# Side-chain swaps in a minibinder against a bacterial lumazine-binding protein

The target was a bacterial lumazine-binding protein.

Target sequence: MSIEKMPVLVEAVNLYFQALHECDLEKFDQVFHSSCSLFDTDDGKLTVVPIADYRRVIAERVSPMSKGQPRDDALISADFLSADTSVTKVRLRIHDKVFIDHLNWAYVDGSFMIVAKLWHDISTAPA

Starting minibinder sequence: SKELEEFRAAKERIKDQVFEALKNGDEERVKSLKAEAIQRHGGSDELKEALKQLFHNLIKVWNH

The two are predicted to dock like this:
Amino acid sequence: MSIEKMPVLVEAVNLYFQALHECDLEKFDQVFHSSCSLFDTDDGKLTVVPIADYRRVIAERVSPMSKGQPRDDALISADFLSADTSVTKVRLRIHDKVFIDHLNWAYVDGSFMIVAKLWHDISTAPA
Amino acid sequence: SKELEEFRAAKERIKDQVFEALKNGDEERVKSLKAEAIQRHGGSDELKEALKQLFHNLIKVWNH
């Protein structure tokens, strides 16, 4: 299994963090594949949101950056399934909420693109 | 199925209205929109649950 694309993946993860912190649609479109969906589960109920709906959230919400919030994010782990397929676990704060995301990446057309995001709000969990 | 087709056609309009209310922090408007959508499109238990799920999903993703 090649780790040669790890630096490229780390750059894509940082671009993801920037896109959400800034609510920047150009950066968002560079890291999210159009086929992506977002998933969570609460009390056995599945949430499925297509990327187009999440893109509207990014386009319309007040960004953390505009409120003067500092970046508060981290890459926790990265694992390559192949040279072109990876899973990353990340943590980030958006306003008053803290999230854990599992991002599934595919290397397509010269860059890593997120094709699935499983997330959970951990704001009430102890540090 | 006519009710399902009407729901599908209305879904983008419902999303527009919900995101606008969420952008404005108008929680009472979101509740009103949910009640109106269920009244207009929730002719069956299946459609009512689909509408409840849609609103849950939009509110939840708004916070990320």

All structures and binding effects described here were predicted by computation, and none was measured experimentally.

## 1. Binder position 16

The first swap, aspartate 16 to alanine, replaced a residue that formed a salt bridge with target Arg56. Predicted affinity was essentially unchanged, and the starting design remained the parent sequence. Alanine only grazed Arg56, suggesting that the bridge contributed little.

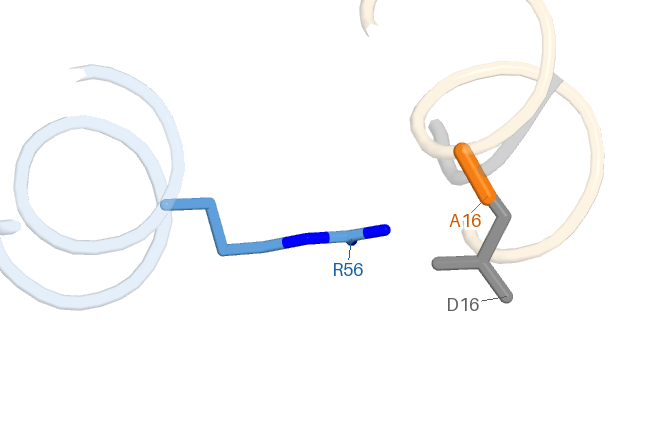
Aspartate 16 to alanine beside target Arg56, with the old side chain gray, the new one orange and the target blue. Throughout, dashed lines are the polar contacts of just the one model drawn; some don't hold up in repeat predictions, and the text doesn't count them.

## 2. Binder position 64

Histidine 64 to tryptophan altered the terminal residue, which hydrogen-bonded to target Tyr54, Arg61, Asp101 and Lys117 and lay against Leu92, Phe99, Lys117 and Trp119. The swap was computed to be unfavorable and was dropped. Tryptophan met target Leu38, Tyr54, Phe99 and Trp119, but of the hydrogen bonds only that from its backbone to Arg61 survived. Added bulk apparently could not replace the polar network.

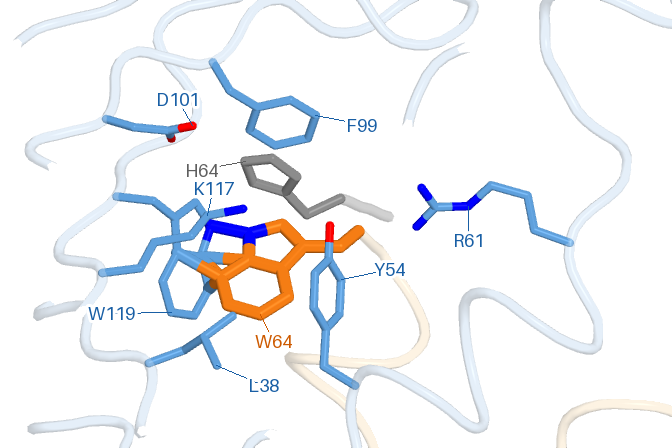
Histidine 64 to tryptophan among target Tyr54, Phe99, Asp101, Lys117 and Trp119.

## 3. Binder position 63

Asparagine 63 to glutamine lengthened a helix 3 side chain that rested on target Lys97. Predicted affinity was higher, and this variant became the parent sequence. Glutamine made only glancing contact with target Arg61, Ile94, Lys97, Phe99 and Asp121, which did not explain the gain.

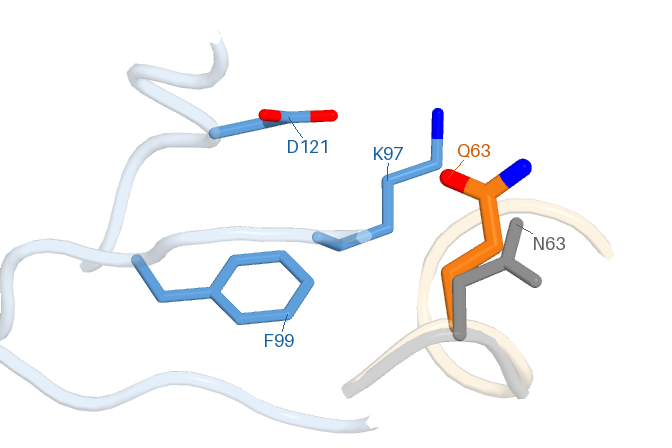
Asparagine 63 to glutamine near target Lys97, Phe99 and Asp121.

## 4. Binder position 56

Histidine 56 to aspartate replaced a helix 3 residue that touched target Lys45 and hydrogen-bonded to Thr47. The swap was computed to be neutral and was not kept. Aspartate formed a salt bridge with Lys45 instead, plausibly an even trade.

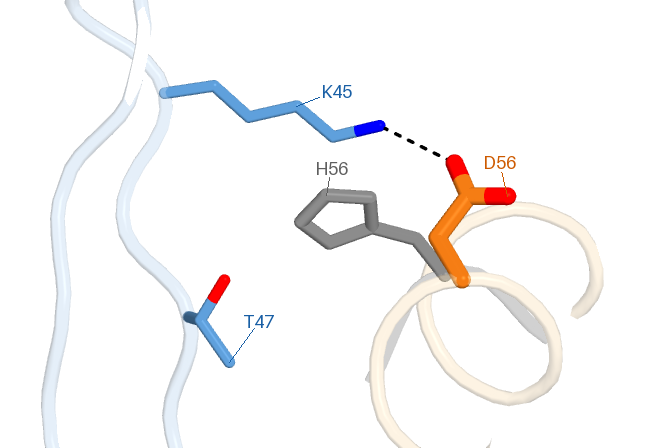
Histidine 56 to aspartate beside target Lys45 and Thr47.

## 5. Binder position 60

Lysine 60 to tyrosine removed a helix 3 charge that paired with target Asp40 and Asp42, on a side chain lying along Thr47 and Trp119. Predicted affinity was similar, so lysine stayed. Tyrosine packed against all four residues and hydrogen-bonded to Asp40, while binder Lys23 gained a salt bridge to target Glu60. These contacts may have offset the lost charge pairs.

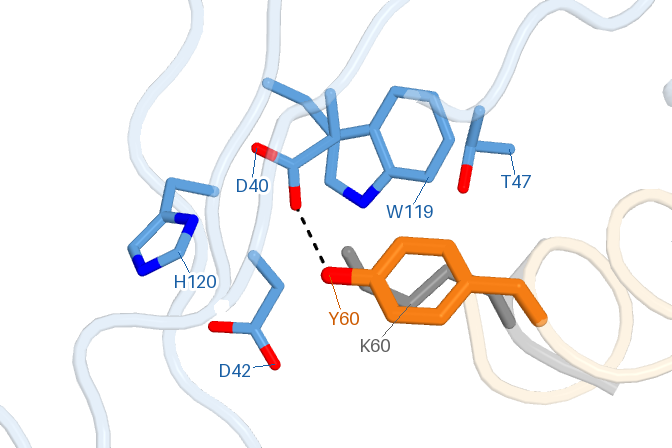
Lysine 60 to tyrosine among target Asp40, Asp42, Thr47 and Trp119.

## 6. Binder position 57

Asparagine 57 to isoleucine changed a helix 3 residue that touched target Thr47 and Val49 and hydrogen-bonded to the Val48 backbone. Predicted affinity held roughly level, and the parent sequence stood. Isoleucine retained only the Thr47 contact, while binder Glu49 paired with target Lys45. The backbone bond therefore seemed replaceable.

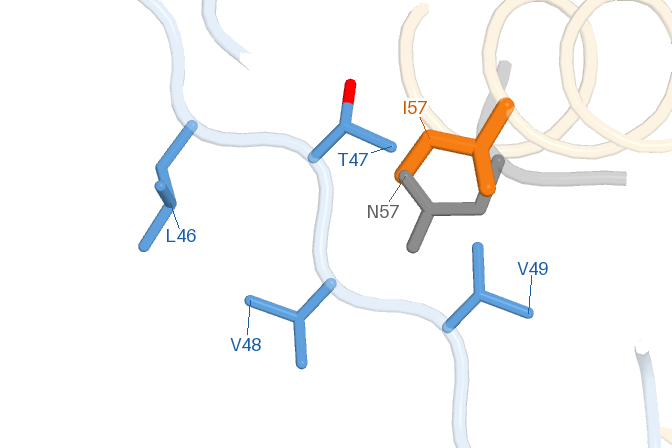
Asparagine 57 to isoleucine along target Thr47, Val48 and Val49.

## 7. Binder position 62

Tryptophan 62 to tyrosine shrank a helix 3 aromatic group that covered target Val57, Glu60 and Arg61. Predicted affinity was lower, and tryptophan was retained. Tyrosine reached only Val57, suggesting that this patch needed the broader indole ring.

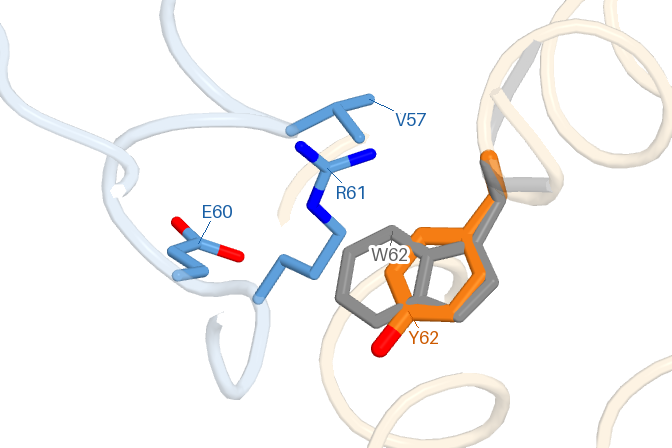
Tryptophan 62 to tyrosine against target Val57, Glu60 and Arg61.

## 8. Binder positions 61 and 62

This variant combined valine 61 to glutamine with tryptophan 62 to aspartate. The helix 3 valine had nestled against target Val49 and Tyr54, and the tryptophan against Val57, Glu60 and Arg61. The pair was computed to be strongly unfavorable and was discarded. Glutamine touched target Val49, Asp53 and Val57 but left Tyr54, and aspartate hardly reached the surface. Polar groups probably suited this largely nonpolar patch poorly, although neither swap was isolated.

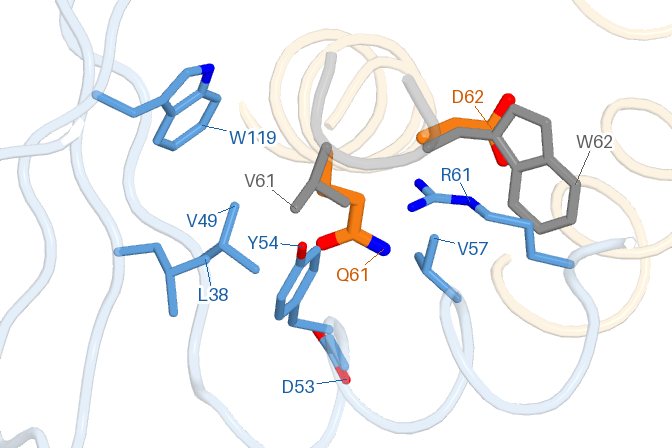
Valine 61 to glutamine and tryptophan 62 to aspartate near target Val49, Tyr54, Val57 and Arg61.

## 9. Binder position 19

Phenylalanine 19 to leucine removed a helix 1 ring that leaned on target Arg56 and Val57. The computed effect was neutral, leaving the parent sequence in place. Leucine kept only the Arg56 contact, and binder Glu12 gained a salt bridge to that arginine. An aromatic ring appeared unnecessary here.

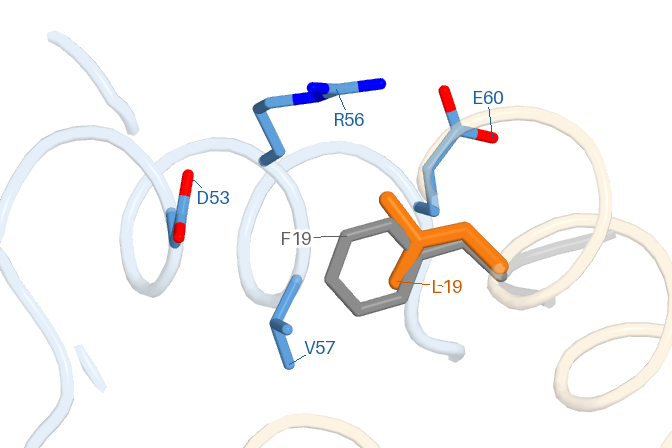
Phenylalanine 19 to leucine beside target Arg56 and Val57.

## 10. Binder positions 57 and 62

Asparagine 57 to glutamate accompanied tryptophan 62 to phenylalanine. The asparagine had engaged the target strand from Thr47 to Val49, and the tryptophan target Val57, Glu60 and Arg61. Predicted affinity was lower, and neither swap was kept. Glutamate touched only Thr47, and phenylalanine missed Glu60. A smaller ring may again have been costly, but the glutamate could also have contributed.

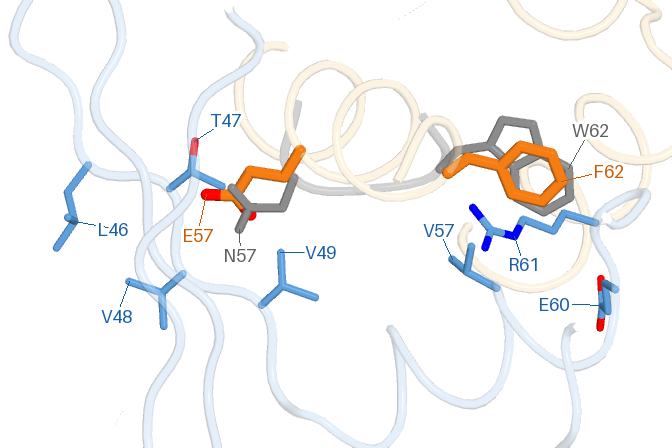
Asparagine 57 to glutamate and tryptophan 62 to phenylalanine near target Thr47, Val49, Val57 and Arg61.

## 11. Binder positions 19 and 61

Phenylalanine 19 to tyrosine and valine 61 to alanine altered the partners of target Arg56 and Val57, and of target Val49 and Tyr54, respectively. Predicted affinity was much lower, and the variant was set aside. Tyrosine kept Arg56 and hydrogen-bonded to the target Asp53 backbone but lost Val57, while alanine touched only Val49. Reduced nonpolar packing at either site was a plausible cause.

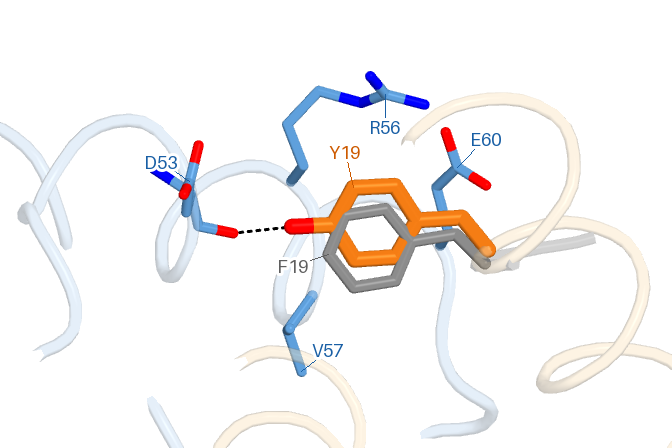
Phenylalanine 19 to tyrosine beside target Asp53, Arg56 and Val57.

## 12. Binder position 60

Lysine 60 to histidine replaced the salt-bridge partner of target Asp40 and Asp42. This swap was computed to be unfavorable and was not adopted. Histidine hydrogen-bonded to both aspartates and still touched target Thr47 and Trp119, but formed no salt bridges. Mostly uncharged and smaller than tyrosine, it may have offered too little packing to compensate.

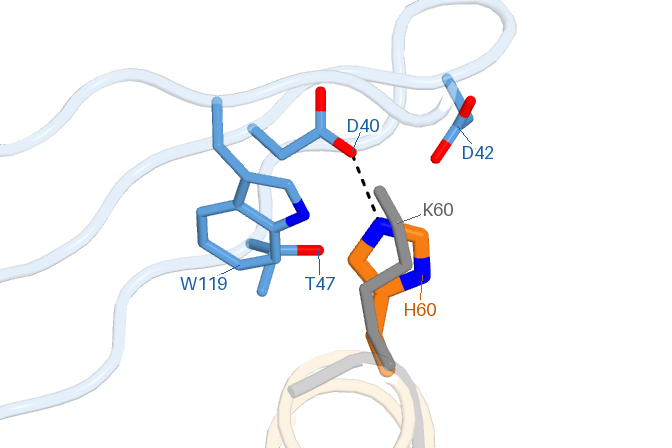
Lysine 60 to histidine among target Asp40, Asp42, Thr47 and Trp119.

## 13. Binder positions 47 and 57

Leucine 47 to glutamine was paired with asparagine 57 to methionine, both in helix 3. The leucine had no persistent target contact, whereas the asparagine engaged target Thr47, Val48 and Val49. The pair was computed to be favorable, and both swaps joined Gln63 in the parent sequence.

Glutamine likewise made no lasting contact. Methionine lay across Thr47 and Val49 without the Val48 bond, and binder Gln53 and His56 also lost hydrogen bonds to this stretch. A flexible nonpolar chain may have fitted the strand better than isoleucine, which had missed Val49, but the gain could not be assigned to either swap.

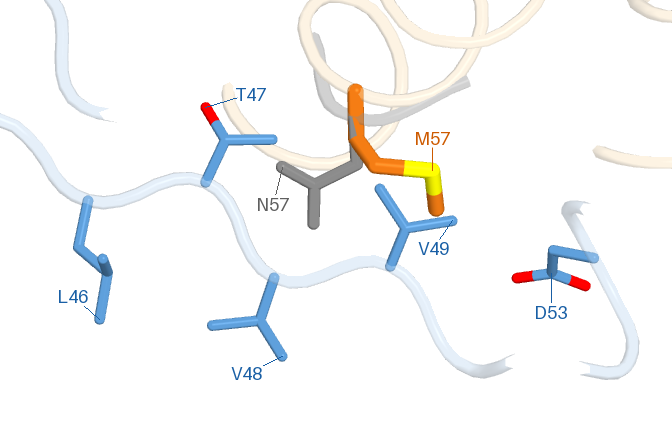
Asparagine 57 to methionine along target Thr47, Val48 and Val49.

## 14. Binder positions 60 and 64

Lysine 60 to tyrosine came with histidine 64 to arginine. The lysine had bridged target Asp40 and Asp42, and the histidine had bonded to target Tyr54, Arg61, Asp101 and Lys117. Predicted affinity was far lower, so the parent sequence stayed. Tyrosine repeated its earlier contacts, while arginine paired with target Asp42 and Asp121 and lost the histidine's hydrogen bonds. Because tyrosine alone had been neutral in an earlier parent sequence, arginine was the likelier cause.

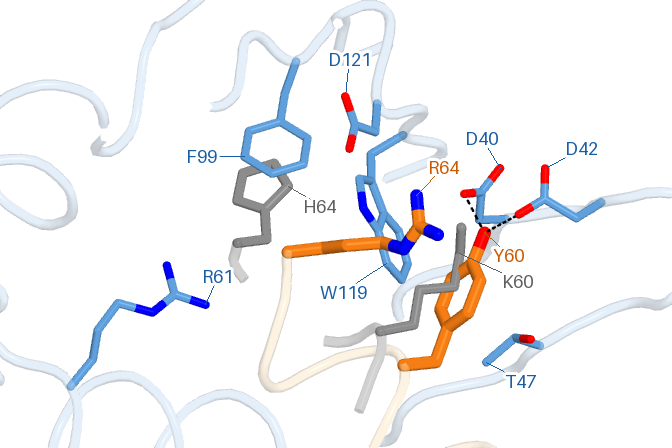
Lysine 60 to tyrosine and histidine 64 to arginine near target Asp40, Asp42, Trp119 and Asp121.

## 15. Binder positions 16 and 19

Aspartate 16 to glutamate and phenylalanine 19 to tyrosine changed two helix 1 partners of target Arg56, the ring also touching Val57. The combination was computed to be unfavorable and was dropped. Glutamate preserved the salt bridge, whereas tyrosine hydrogen-bonded to target Asp53 and again left Val57. Since leucine had lost that contact harmlessly, the added hydroxyl or the longer glutamate may have been responsible.

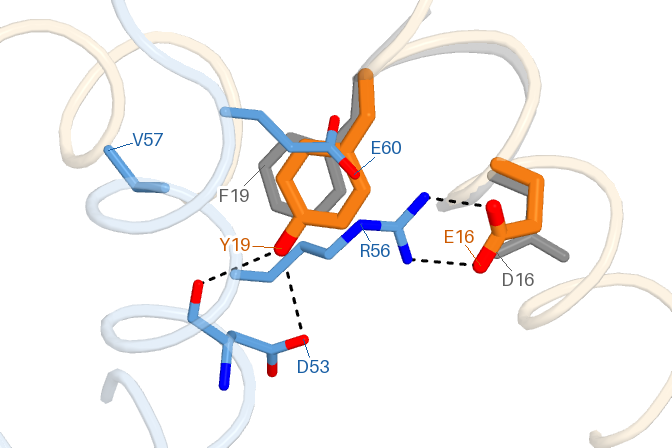
Aspartate 16 to glutamate and phenylalanine 19 to tyrosine near target Asp53, Arg56 and Val57.

## 16. Binder positions 57 and 63

Methionine 57 to histidine and glutamine 63 to methionine replaced residues that, in this parent sequence, rested on target Thr47 and Val49 and on target Lys97, respectively. Predicted affinity was much lower, and both swaps were discarded. Histidine kept Thr47 and restored the bond to the target Val48 backbone but lost Val49, while methionine still touched Lys97. These modest changes did not explain so large a drop.

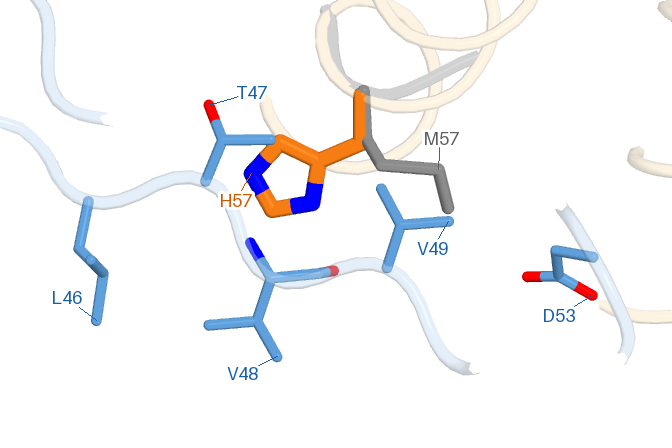
Methionine 57 to histidine along target Thr47, Val48 and Val49.

## 17. Binder positions 60 and 64

Lysine 60 to serine and histidine 64 to lysine replaced the partner of target Asp40 and Asp42 and the residue bonded to target Tyr54, Arg61, Asp101 and Lys117. The variant was computed to be strongly unfavorable and was not kept. Serine merely brushed target Thr47 and Trp119. The new lysine took over both salt bridges but none of the histidine's hydrogen bonds, suggesting that charge pairing alone was insufficient.

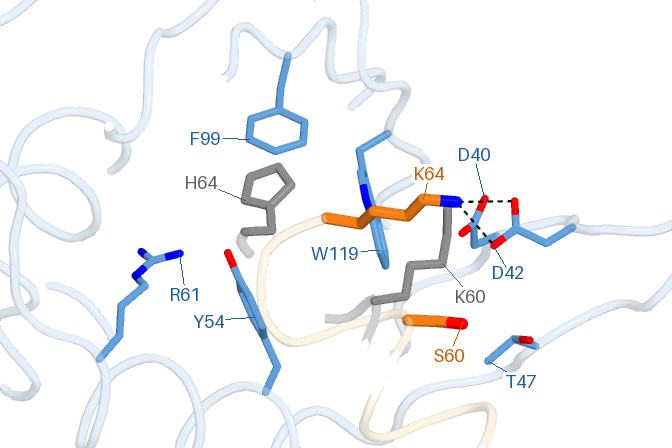
Lysine 60 to serine and histidine 64 to lysine near target Asp40, Asp42, Phe99 and Trp119.

## The final design and what the predictions favored

The best design overall came from variant 13: SKELEEFRAAKERIKDQVFEALKNGDEERVKSLKAEAIQRHGGSDEQKEALKQLFHMLIKVWQH

It carried leucine 47 to glutamine, asparagine 57 to methionine and asparagine 63 to glutamine. Its predicted affinity was far higher than that of the starting design, and its interface was modelled with confidence.

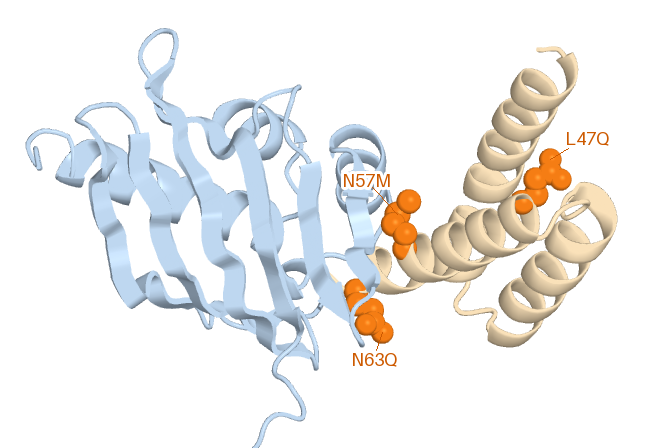
The final complex, with the target pale blue, the binder pale orange and side chains differing from the start as orange spheres.

The predictions favored an interface carried by the end of binder helix 3 and the terminal His64, whose hydrogen bonds tryptophan, arginine and lysine could not fully reproduce. They favored a broad Trp62 over target Val57, Glu60 and Arg61, and probably a nonpolar Val61 against target Val49 and Tyr54. Binder position 60 accepted lysine or tyrosine opposite the target aspartates. Binder Gln63 was preferred to asparagine, as was Met57 when accompanied by Gln47.

Binder positions 16, 19 and 56 tolerated alanine, leucine and aspartate, respectively. The predictions argued against replacing binder His64, shrinking Trp62 or placing histidine at position 60. On the evidence of paired swaps alone, they also disfavored a smaller or polar residue at position 61 and tyrosine at position 19.